The target, the Pathogenicity locus protein (possibly a single domain of it): MKDALLDLGYERVGDLRGADPEKMYADLCRQRKAAVDRCVLYVFRCAVYFASQTVHDPELLKWWRWKDKPAREASE

The starting binder, a 115-residue nanobody: QVQLVESGGALVQPGGSLRLSCAASGFSDIILLVRWYRQAPGKEREWVAGMIIFVDLPSYEDSVKGRFTISRDDARNTVYLQMNSLKPEDTAVYYCNVLAVRDYWGQGTQVTVSS

Co-folded model of the target and the binder:
């Protein structure tokens, strides 16, 4: 289970720093030649946020909060 | 073939503990999120706990925080839900849910908390 992102080129949590969750989701959809459950995108956003910060807002560690938020905190 | 098997459900007294297991097999897709749900008689299924697997990040519904702990054993490809300080209102069928490119459900395991 811990190696779930290897197919997308990510081996460790640190490899997610600076990653683009939108691109990760799009790449997965391309590999599958089909739409992927949108919750996968929310999980990618949450995981990139987690890996990219040393201090976290506890609400942003909840994957379902990322339905409408990019990993870069909407400030972009 | 994808298979999710929950186990560990039992009858226990209030204040007791149980550990539920969810053993996953047959997945060819990346497993991203494991979730526990429960459904009590006459109620809708509700989310209890989850874990984003790659980053080992747990989350919990407020009523179980501090009592339940989600964990995993990668060698056994299994996720656990440790349930402590059980209350009658925790009585439900507990379901494992796994999200890869789509989600999959186990068949459920019955937990009964009764004096």
């Amino acid at each position: 289970m811990k190696d779930a992102l290897l197919d997308l080129g990510y081996e460790r949590v640190g490899d997610l720093r600076g990653a683009d969750p939108e691109k990760m989701y799009a790449d997965l959809c391309r590999q599958r030649k089909a739409a992927v459950d949108r919750c996968v995108l929310y999980v990618f956003r949450c995981a990139v946020y987690f890996a990219s910060q040393t201090v976290h807002d506890p609400e942003l560690l909840k994957w379902w909060r990322w339905k409408d938020k990019p990993a870069r905190e909407a400030s972009e | 073939q994808v298979q999710l098997v929950e186990s560990g459900g039992a009858l226990v007294q209030p204040g007791g503990s149980l550990r539920l297991s969810c053993a996953a097999s047959g997945f060819s897709d990346i497993i991203l999120l494991v979730r526990w749900y429960r459904q009590a008689p006459g109620k809708e299924r509700e989310w209890v706990a989850g874990m984003i697997i790659f980053v080992d990040l747990p989350s919990y519904e407020d009523s179980v925080k501090g009592r339940f702990t989600i964990s995993r054993d990668d060698a056994r490809n299994t996720v656990y839900l440790q349930m402590n300080s059980l209350k009658p209102e925790d009585t439900a069928v507990y379901y494992c849910n796994v999200l890869a490119v789509r989600d999959y459900w186990g068949q459920g395991t019955q937990v009964t908390v009764s004096s």

The site was largely helical and hydrophobic, including target Leu5, Val40, Val43, Phe44, Phe50 and Trp63, with charges at Arg32, Asp37 and Lys62. All three of the nanobody's binding loops (CDRs) reached it. Residues are numbered sequentially along each chain, not by an antibody scheme. Every structure here was predicted and every outcome computed from its interface, with nothing measured.

Each design was compared with the baseline, the best design up to that point.

## Design 1: Phe54Gly

Binder Phe54 in CDR2 lay against target Leu5, Glu11, Arg12, Val13 and Leu16. Predicted affinity fell with glycine, and the starting design remained the baseline. The variant could not be placed reliably, but removing the ring probably left a hydrophobic patch uncovered.

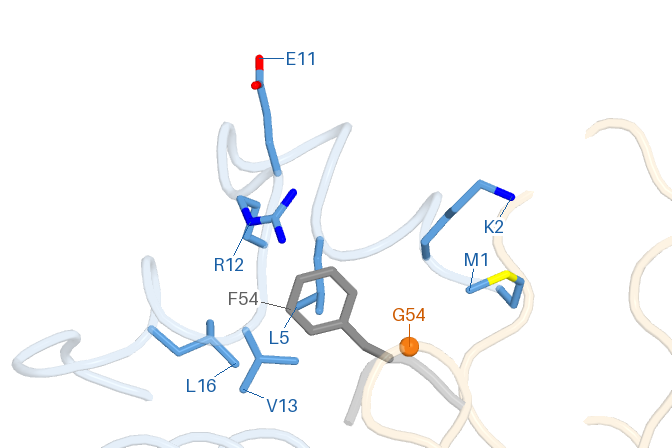
Phe54Gly near target Leu5, Val13 and Leu16, with the old side chain gray, the new residue orange and the target's residues blue. In every panel, a dashed line is a polar contact in that particular model; the text goes by what most predictions agree on, which may be fewer bonds.

## Design 2: Asp29Thr + Ile53Val

Binder Asp29 in CDR1 formed a salt bridge with target Arg32, and Ile53 in CDR2 touched target Met1. The pair ranked worse and was dropped. Threonine still met Arg32 but offered no opposite charge, while valine only grazed Met1. Either loss could have mattered.

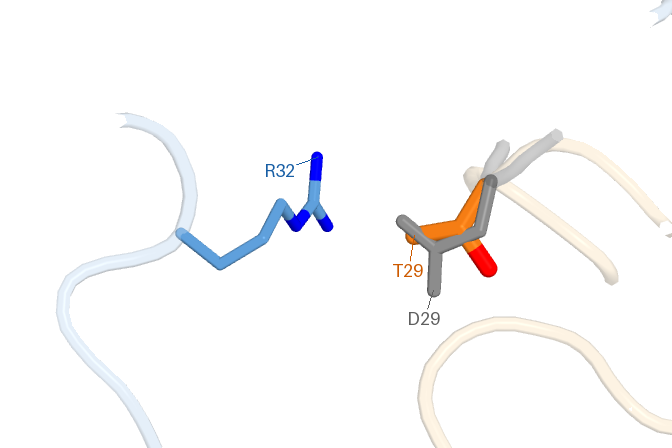
Asp29Thr beside target Arg32.

## Design 3: Leu32Ser + Leu99Asp

Leu32 in CDR1 rested on target Val40 and Phe44, and Leu99 in CDR3 on target Asp37, Cys39 and Val40. The design scored far below the baseline. No dependable pose emerged. Both polar replacements probably suited the hydrophobic surface poorly, and target Asp37 may have repelled the new aspartate.

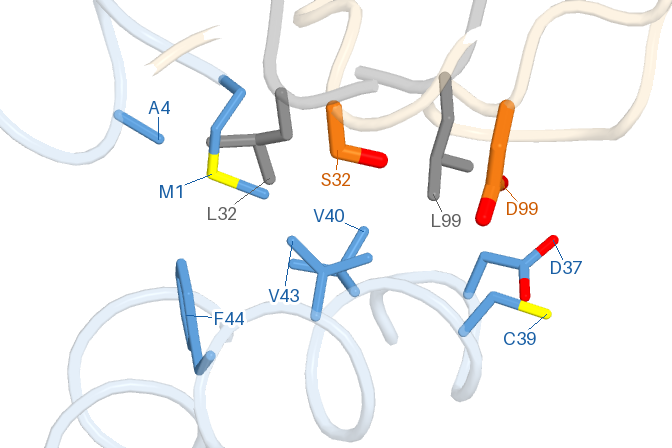
Leu32Ser and Leu99Asp with target Asp37, Cys39, Val40 and Phe44.

## Design 4: Ile30Pro

Ile30 in CDR1 touched target Ala4. With proline, predicted affinity rose sharply, and this became the baseline. Proline kept the Ala4 contact while binder Phe54 lost target Val13, so the contacts did not explain the gain. Proline restricts the backbone and may have held CDR1 in a favorable shape.

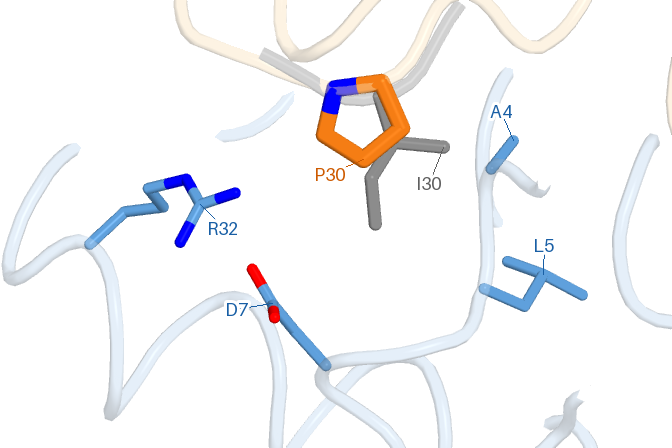
Ile30Pro near target Ala4, Leu5 and Asp7.

## Design 5: Phe54Leu + Val101Leu

Binder Phe54 now touched target Leu5, Tyr10, Glu11, Arg12 and Leu16. Val101 in CDR3 met target Leu28, Arg32 and Val36, with a backbone-to-backbone hydrogen bond to Asp37. The design ranked better, and both substitutions were carried forward.

Binder Leu54 settled against target Ala4, Leu5, Leu8 and Phe44, while binder Leu101 kept valine's partners. Binder Ile52 also gained target Trp63, and framework Val79 reached target Met1. The more uniformly hydrophobic surroundings of position 54 may have helped, though neither substitution was tested alone.

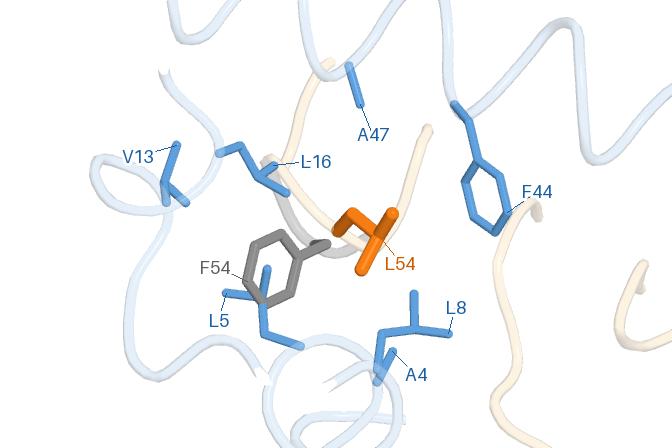
Phe54Leu among target Ala4, Leu5, Leu8 and Phe44.

## Design 6: Pro30Glu + Leu54Val + Val55Ala

Binder Pro30 touched target Ala4 and Asp7, binder Leu54 occupied the patch around target Leu8, and Val55 in CDR2 met target Val13, Ala47 and Phe50. Together the substitutions were predicted to be very harmful.

Glutamate made hydrogen bonds to the target backbone at Lys2, Ala4 and Leu5, but sat near the like charge of Asp3. Valine retained only target Leu5, and alanine only target Phe50. Thinner packing, repulsion and the loss of proline plausibly outweighed the added bonds.

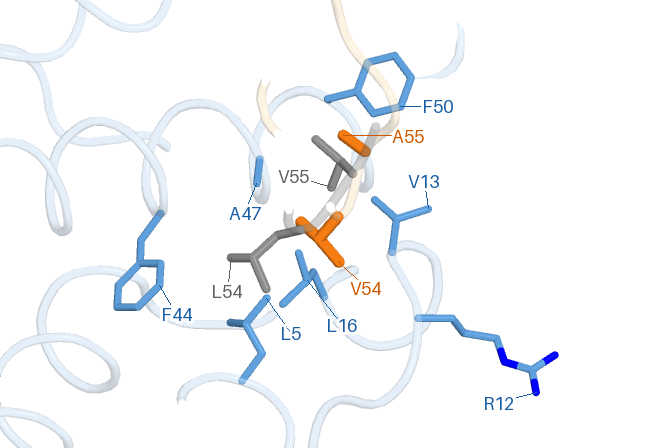
Leu54Val and Val55Ala with target Leu5, Val13, Phe44 and Phe50.

## Design 7: Val55Ile + Asp103Ser

Binder Val55 lay on target Val13, Ala47 and Phe50, and Asp103 in CDR3 sat near the like-charged target Asp37. Predicted affinity was essentially unchanged, so the baseline stood. Isoleucine kept the same partners, and serine hardly reached Asp37. Removing the apparent repulsion brought no evident benefit in this pairing.

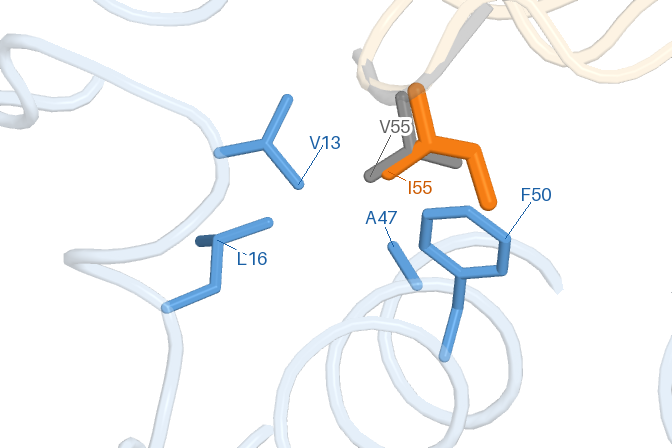
Val55Ile beside target Val13, Ala47 and Phe50.

## Design 8: Leu32Tyr + Val55Ile + Ser59Asp

Binder Leu32 touched target Val40 and Phe44, binder Val55 covered the patch at target Phe50, and Ser59 in CDR2 brushed target Trp64. This combination scored above the baseline and replaced it.

Tyrosine extended to target Ala4 and Leu28, aspartate formed a salt bridge with target Lys62, and isoleucine kept valine's partners. Binder Trp47 lost target Trp64, and binder Ile53 and Val79 lost target Met1. The wider aromatic coverage and the charge pair were the likeliest contributors, but their shares could not be separated.

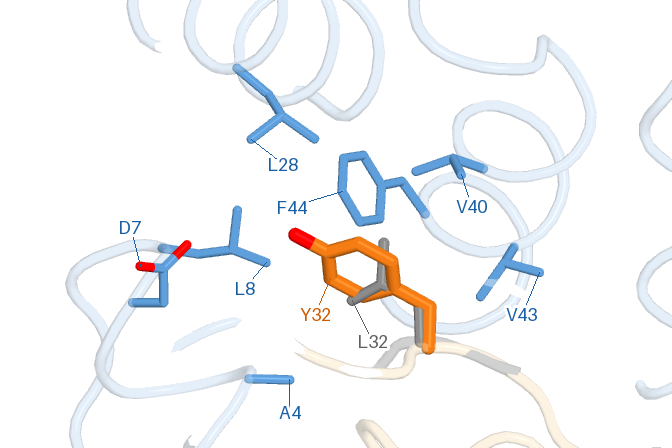
Leu32Tyr among target Ala4, Leu28, Val40 and Phe44.

## Design 9: Asp29Ser + Pro30Phe + Leu101Ile

Binder Asp29 paired with target Arg32, binder Pro30 touched target Lys2, Ala4 and Asp7, and binder Leu101 met target Leu28, Arg32 and Val36. The design ranked far worse. The salt bridge disappeared, phenylalanine traded proline's partners for target Leu5, and isoleucine lost Leu28. Any of these could have contributed.

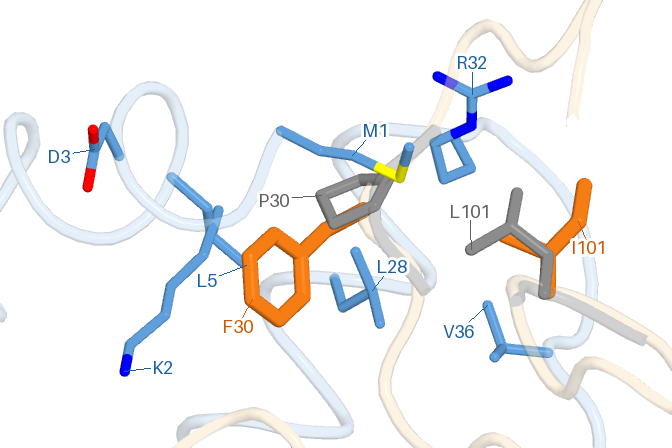
Pro30Phe and Leu101Ile with target Leu5, Leu28, Arg32 and Val36.

## Design 10: Leu99Val

Binder Leu99 rested against target Asp37, Cys39 and Val40. Predicted affinity fell steeply with valine. The modelled pose was too uncertain to assign contacts, but the result suggested that hydrophobicity alone was insufficient here. Valine is shorter, branches closer to the backbone and may have lacked the necessary reach.

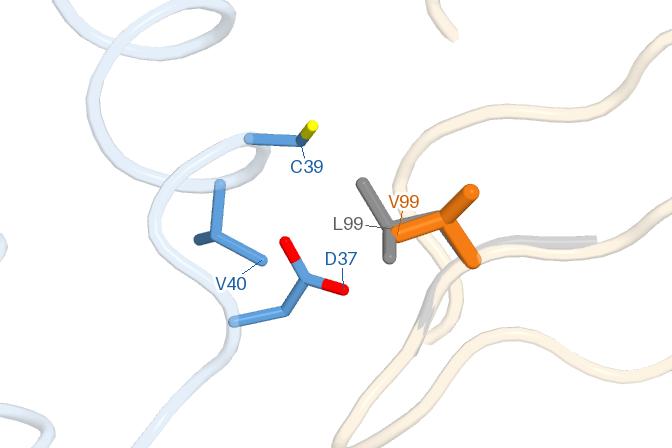
Leu99Val laid onto the baseline pose beside target Asp37, Cys39 and Val40.

## Design 11: Asp29Ser

This substitution changed only binder Asp29, the salt-bridge partner of target Arg32. It scored far below the baseline. Serine held no stable target contact, and binder Leu57 in CDR2 lost target Phe50. The charge pair probably anchored CDR1, and its loss may account for much of the fall in Design 9.

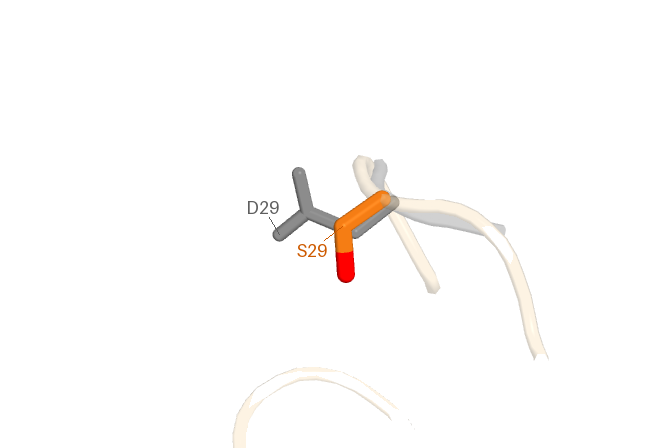
Asp29Ser with the old binder laid onto the new pose and no target residue near enough to draw.

## Design 12: Tyr32Arg + Leu33Val

In CDR1, Tyr32 spanned target Ala4, Leu28, Val40 and Phe44, while Leu33 met target Val43 and Trp63. The pair was predicted to be strongly harmful. No trustworthy placement was found. Arginine may have brought a charge into a nonpolar patch, and valine may have left a gap beside it.

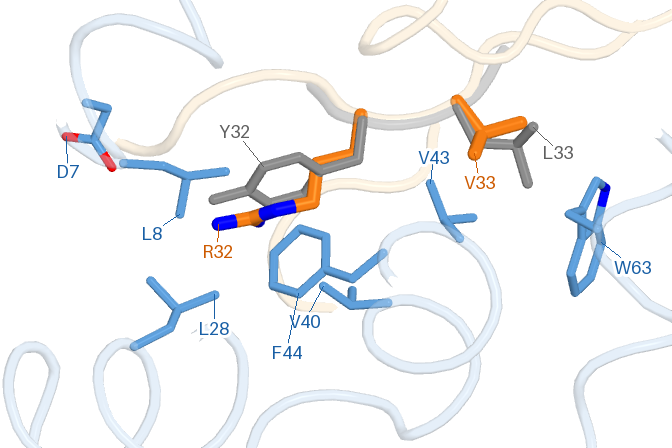
Tyr32Arg and Leu33Val laid onto the baseline pose near target Val40, Val43, Phe44 and Trp63.

## Design 13: Ile52Val + Asp59Trp

Ile52 in CDR2 touched target Cys46 and Trp63, and binder Asp59 paired with target Lys62. The variant ranked far worse, and its position on the target was uncertain. Tryptophan could not supply the salt bridge and may have crowded the site, while the smaller valine may have loosened the packing.

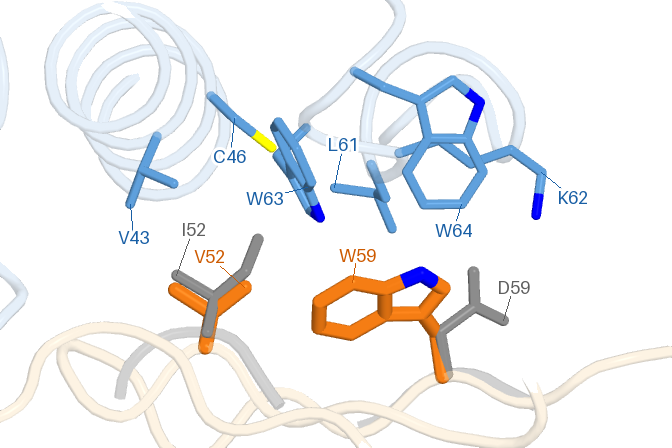
Ile52Val and Asp59Trp laid onto the baseline pose near target Cys46, Lys62 and Trp63.

## Design 14: Ser28Thr + Pro30Lys

Ser28 in CDR1 grazed target Lys2, and binder Pro30 lay against target Lys2, Ala4 and Asp7. A large fall in predicted affinity followed. The binder shifted, with threonine skimming target Arg32, lysine finding no lasting partner, and binder Leu54 losing target Ala4 and Leu8. This fitted a shaping role for proline without isolating it.

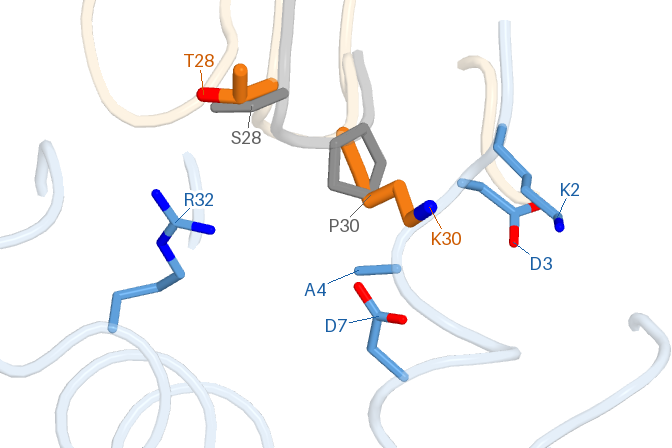
Ser28Thr and Pro30Lys with target Lys2, Ala4, Asp7 and Arg32.

## Design 15: Ser28Pro + Asp29Ser + Arg35Lys

In CDR1, Ser28 brushed target Lys2, Asp29 paired with target Arg32, and Arg35 leaned on target Trp63. The design scored far below the baseline. Proline's backbone made a hydrogen bond to Arg32, but the salt bridge was gone and lysine scarcely reached Trp63. Since Asp29Ser alone had been costly, the new bond apparently failed to compensate.

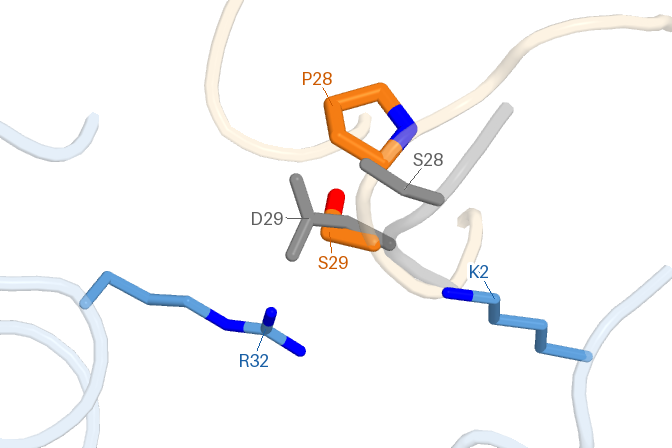
Ser28Pro and Asp29Ser near target Lys2 and Arg32.

## Design 16: Ser28Gly + Leu101Val

Binder Ser28 had only slight contact with target Lys2, whereas binder Leu101 covered target Leu28, Arg32 and Val36. Predicted affinity fell markedly.

Valine kept Val36 and the backbone bond to target Asp37 but lost Leu28 and Arg32. The salt bridge from binder Asp59 to target Lys62 also disappeared. Valine had reached both lost partners in earlier designs, so length alone was an incomplete explanation, and glycine may also have loosened CDR1.

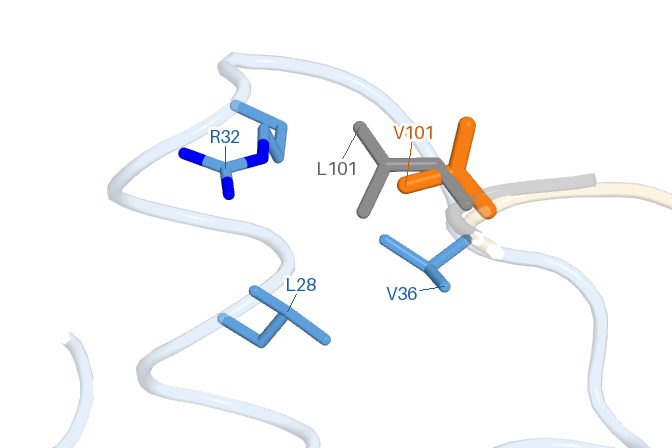
Leu101Val beside target Leu28, Arg32 and Val36.

## Design 17: Tyr32Phe

Binder Tyr32 touched target Ala4, Leu28, Val40 and Phe44. Removing its hydroxyl was predicted to be harmless but gave no clear gain, so tyrosine stayed. Phenylalanine kept those partners and added target Leu8, while binder Pro30 lost target Lys2. The ring appeared to matter more than the hydroxyl.

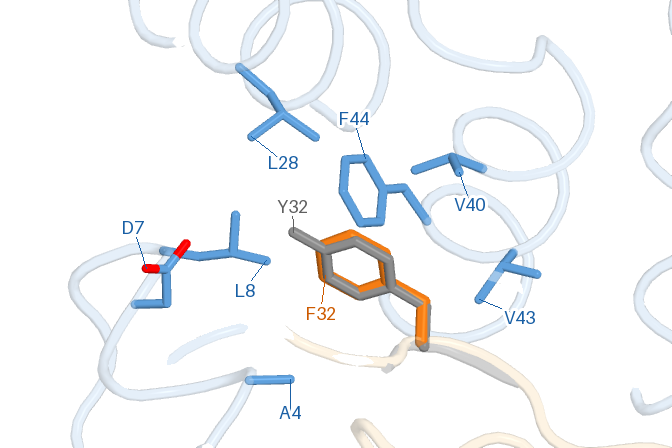
Tyr32Phe among target Ala4, Leu8, Leu28, Val40 and Phe44.

## Design 18: Tyr32Leu + Leu54Phe

These substitutions restored the starting residues where binder Tyr32 met target Ala4, Leu28, Val40 and Phe44, and binder Leu54 met target Ala4, Leu5, Leu8, Phe44 and Ala47. The design ranked worse.

Leucine lost Ala4 and Leu28, while phenylalanine exchanged Leu8 for target Leu16 and Val43. Contacts regained elsewhere did not rescue it. The result agreed with Designs 5 and 8, without showing which position mattered more.

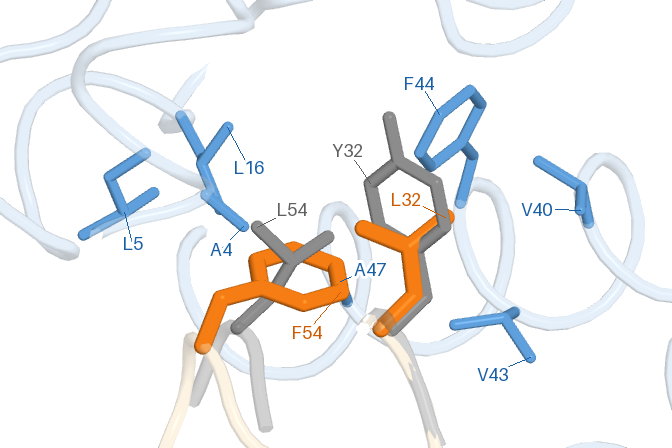
Tyr32Leu and Leu54Phe with target Ala4, Leu16, Val40 and Phe44.

## Design 19: Ile52Gln + Asp103Glu

Binder Ile52 lay against target Cys46 and Trp63, and binder Asp103 sat near target Asp37. The pair scored far below the baseline and yielded no reliable pose. Polar glutamine probably suited the hydrophobic patch poorly, and glutamate preserved the negative charge on a longer side chain.

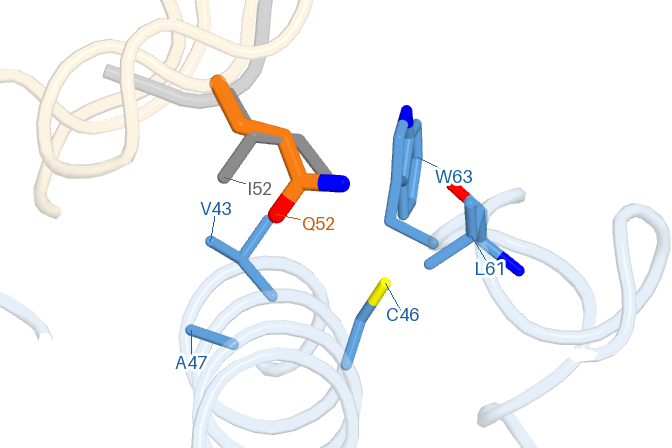
Ile52Gln laid onto the baseline pose near target Val43, Cys46 and Trp63.

## What the predictions favor

Design 8 was the best overall, carrying Ile30Pro + Leu32Tyr + Phe54Leu + Val55Ile + Ser59Asp + Val101Leu. It ranked far better than the start, and its interface was predicted with confidence.

Its sequence: QVQLVESGGALVQPGGSLRLSCAASGFSDPIYLVRWYRQAPGKEREWVAGMIILIDLPDYEDSVKGRFTISRDDARNTVYLQMNSLKPEDTAVYYCNVLALRDYWGQGTQVTVSS

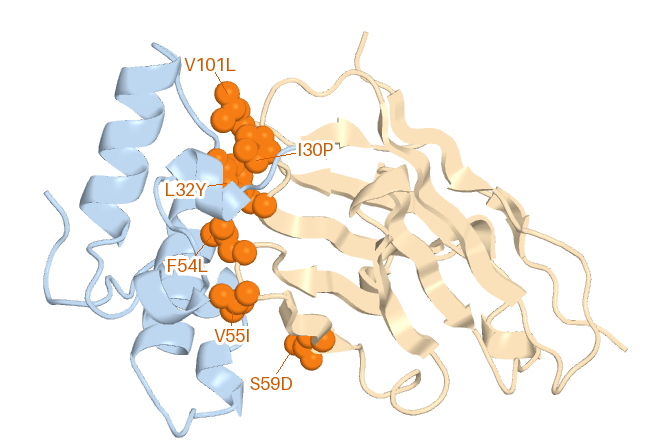
The final complex, with the target pale blue, the binder pale orange and the side chains that differ from the start as orange spheres.

The predictions favored closely fitted hydrophobic side chains across the target's helices. On the binder, that meant tyrosine or phenylalanine at 32 over target Val40 and Phe44, leucine at 54 beside target Leu5 and Leu8, and valine or isoleucine at 55 against target Phe50. Binder Leu99 did not tolerate even valine. Binder Leu33, Ile52 and Leu101 also looked worth keeping, although their evidence came only from combined substitutions.

Around that core, the clearest preferences were for binder Pro30, probably for loop shape, and binder Asp29 opposite target Arg32. Binder Asp59 opposite target Lys62 had less direct support. The predictions argued against shortening the core side chains, putting charged or strongly polar ones in their place, or giving up the proline or the salt bridge to target Arg32, even in exchange for new hydrogen bonds.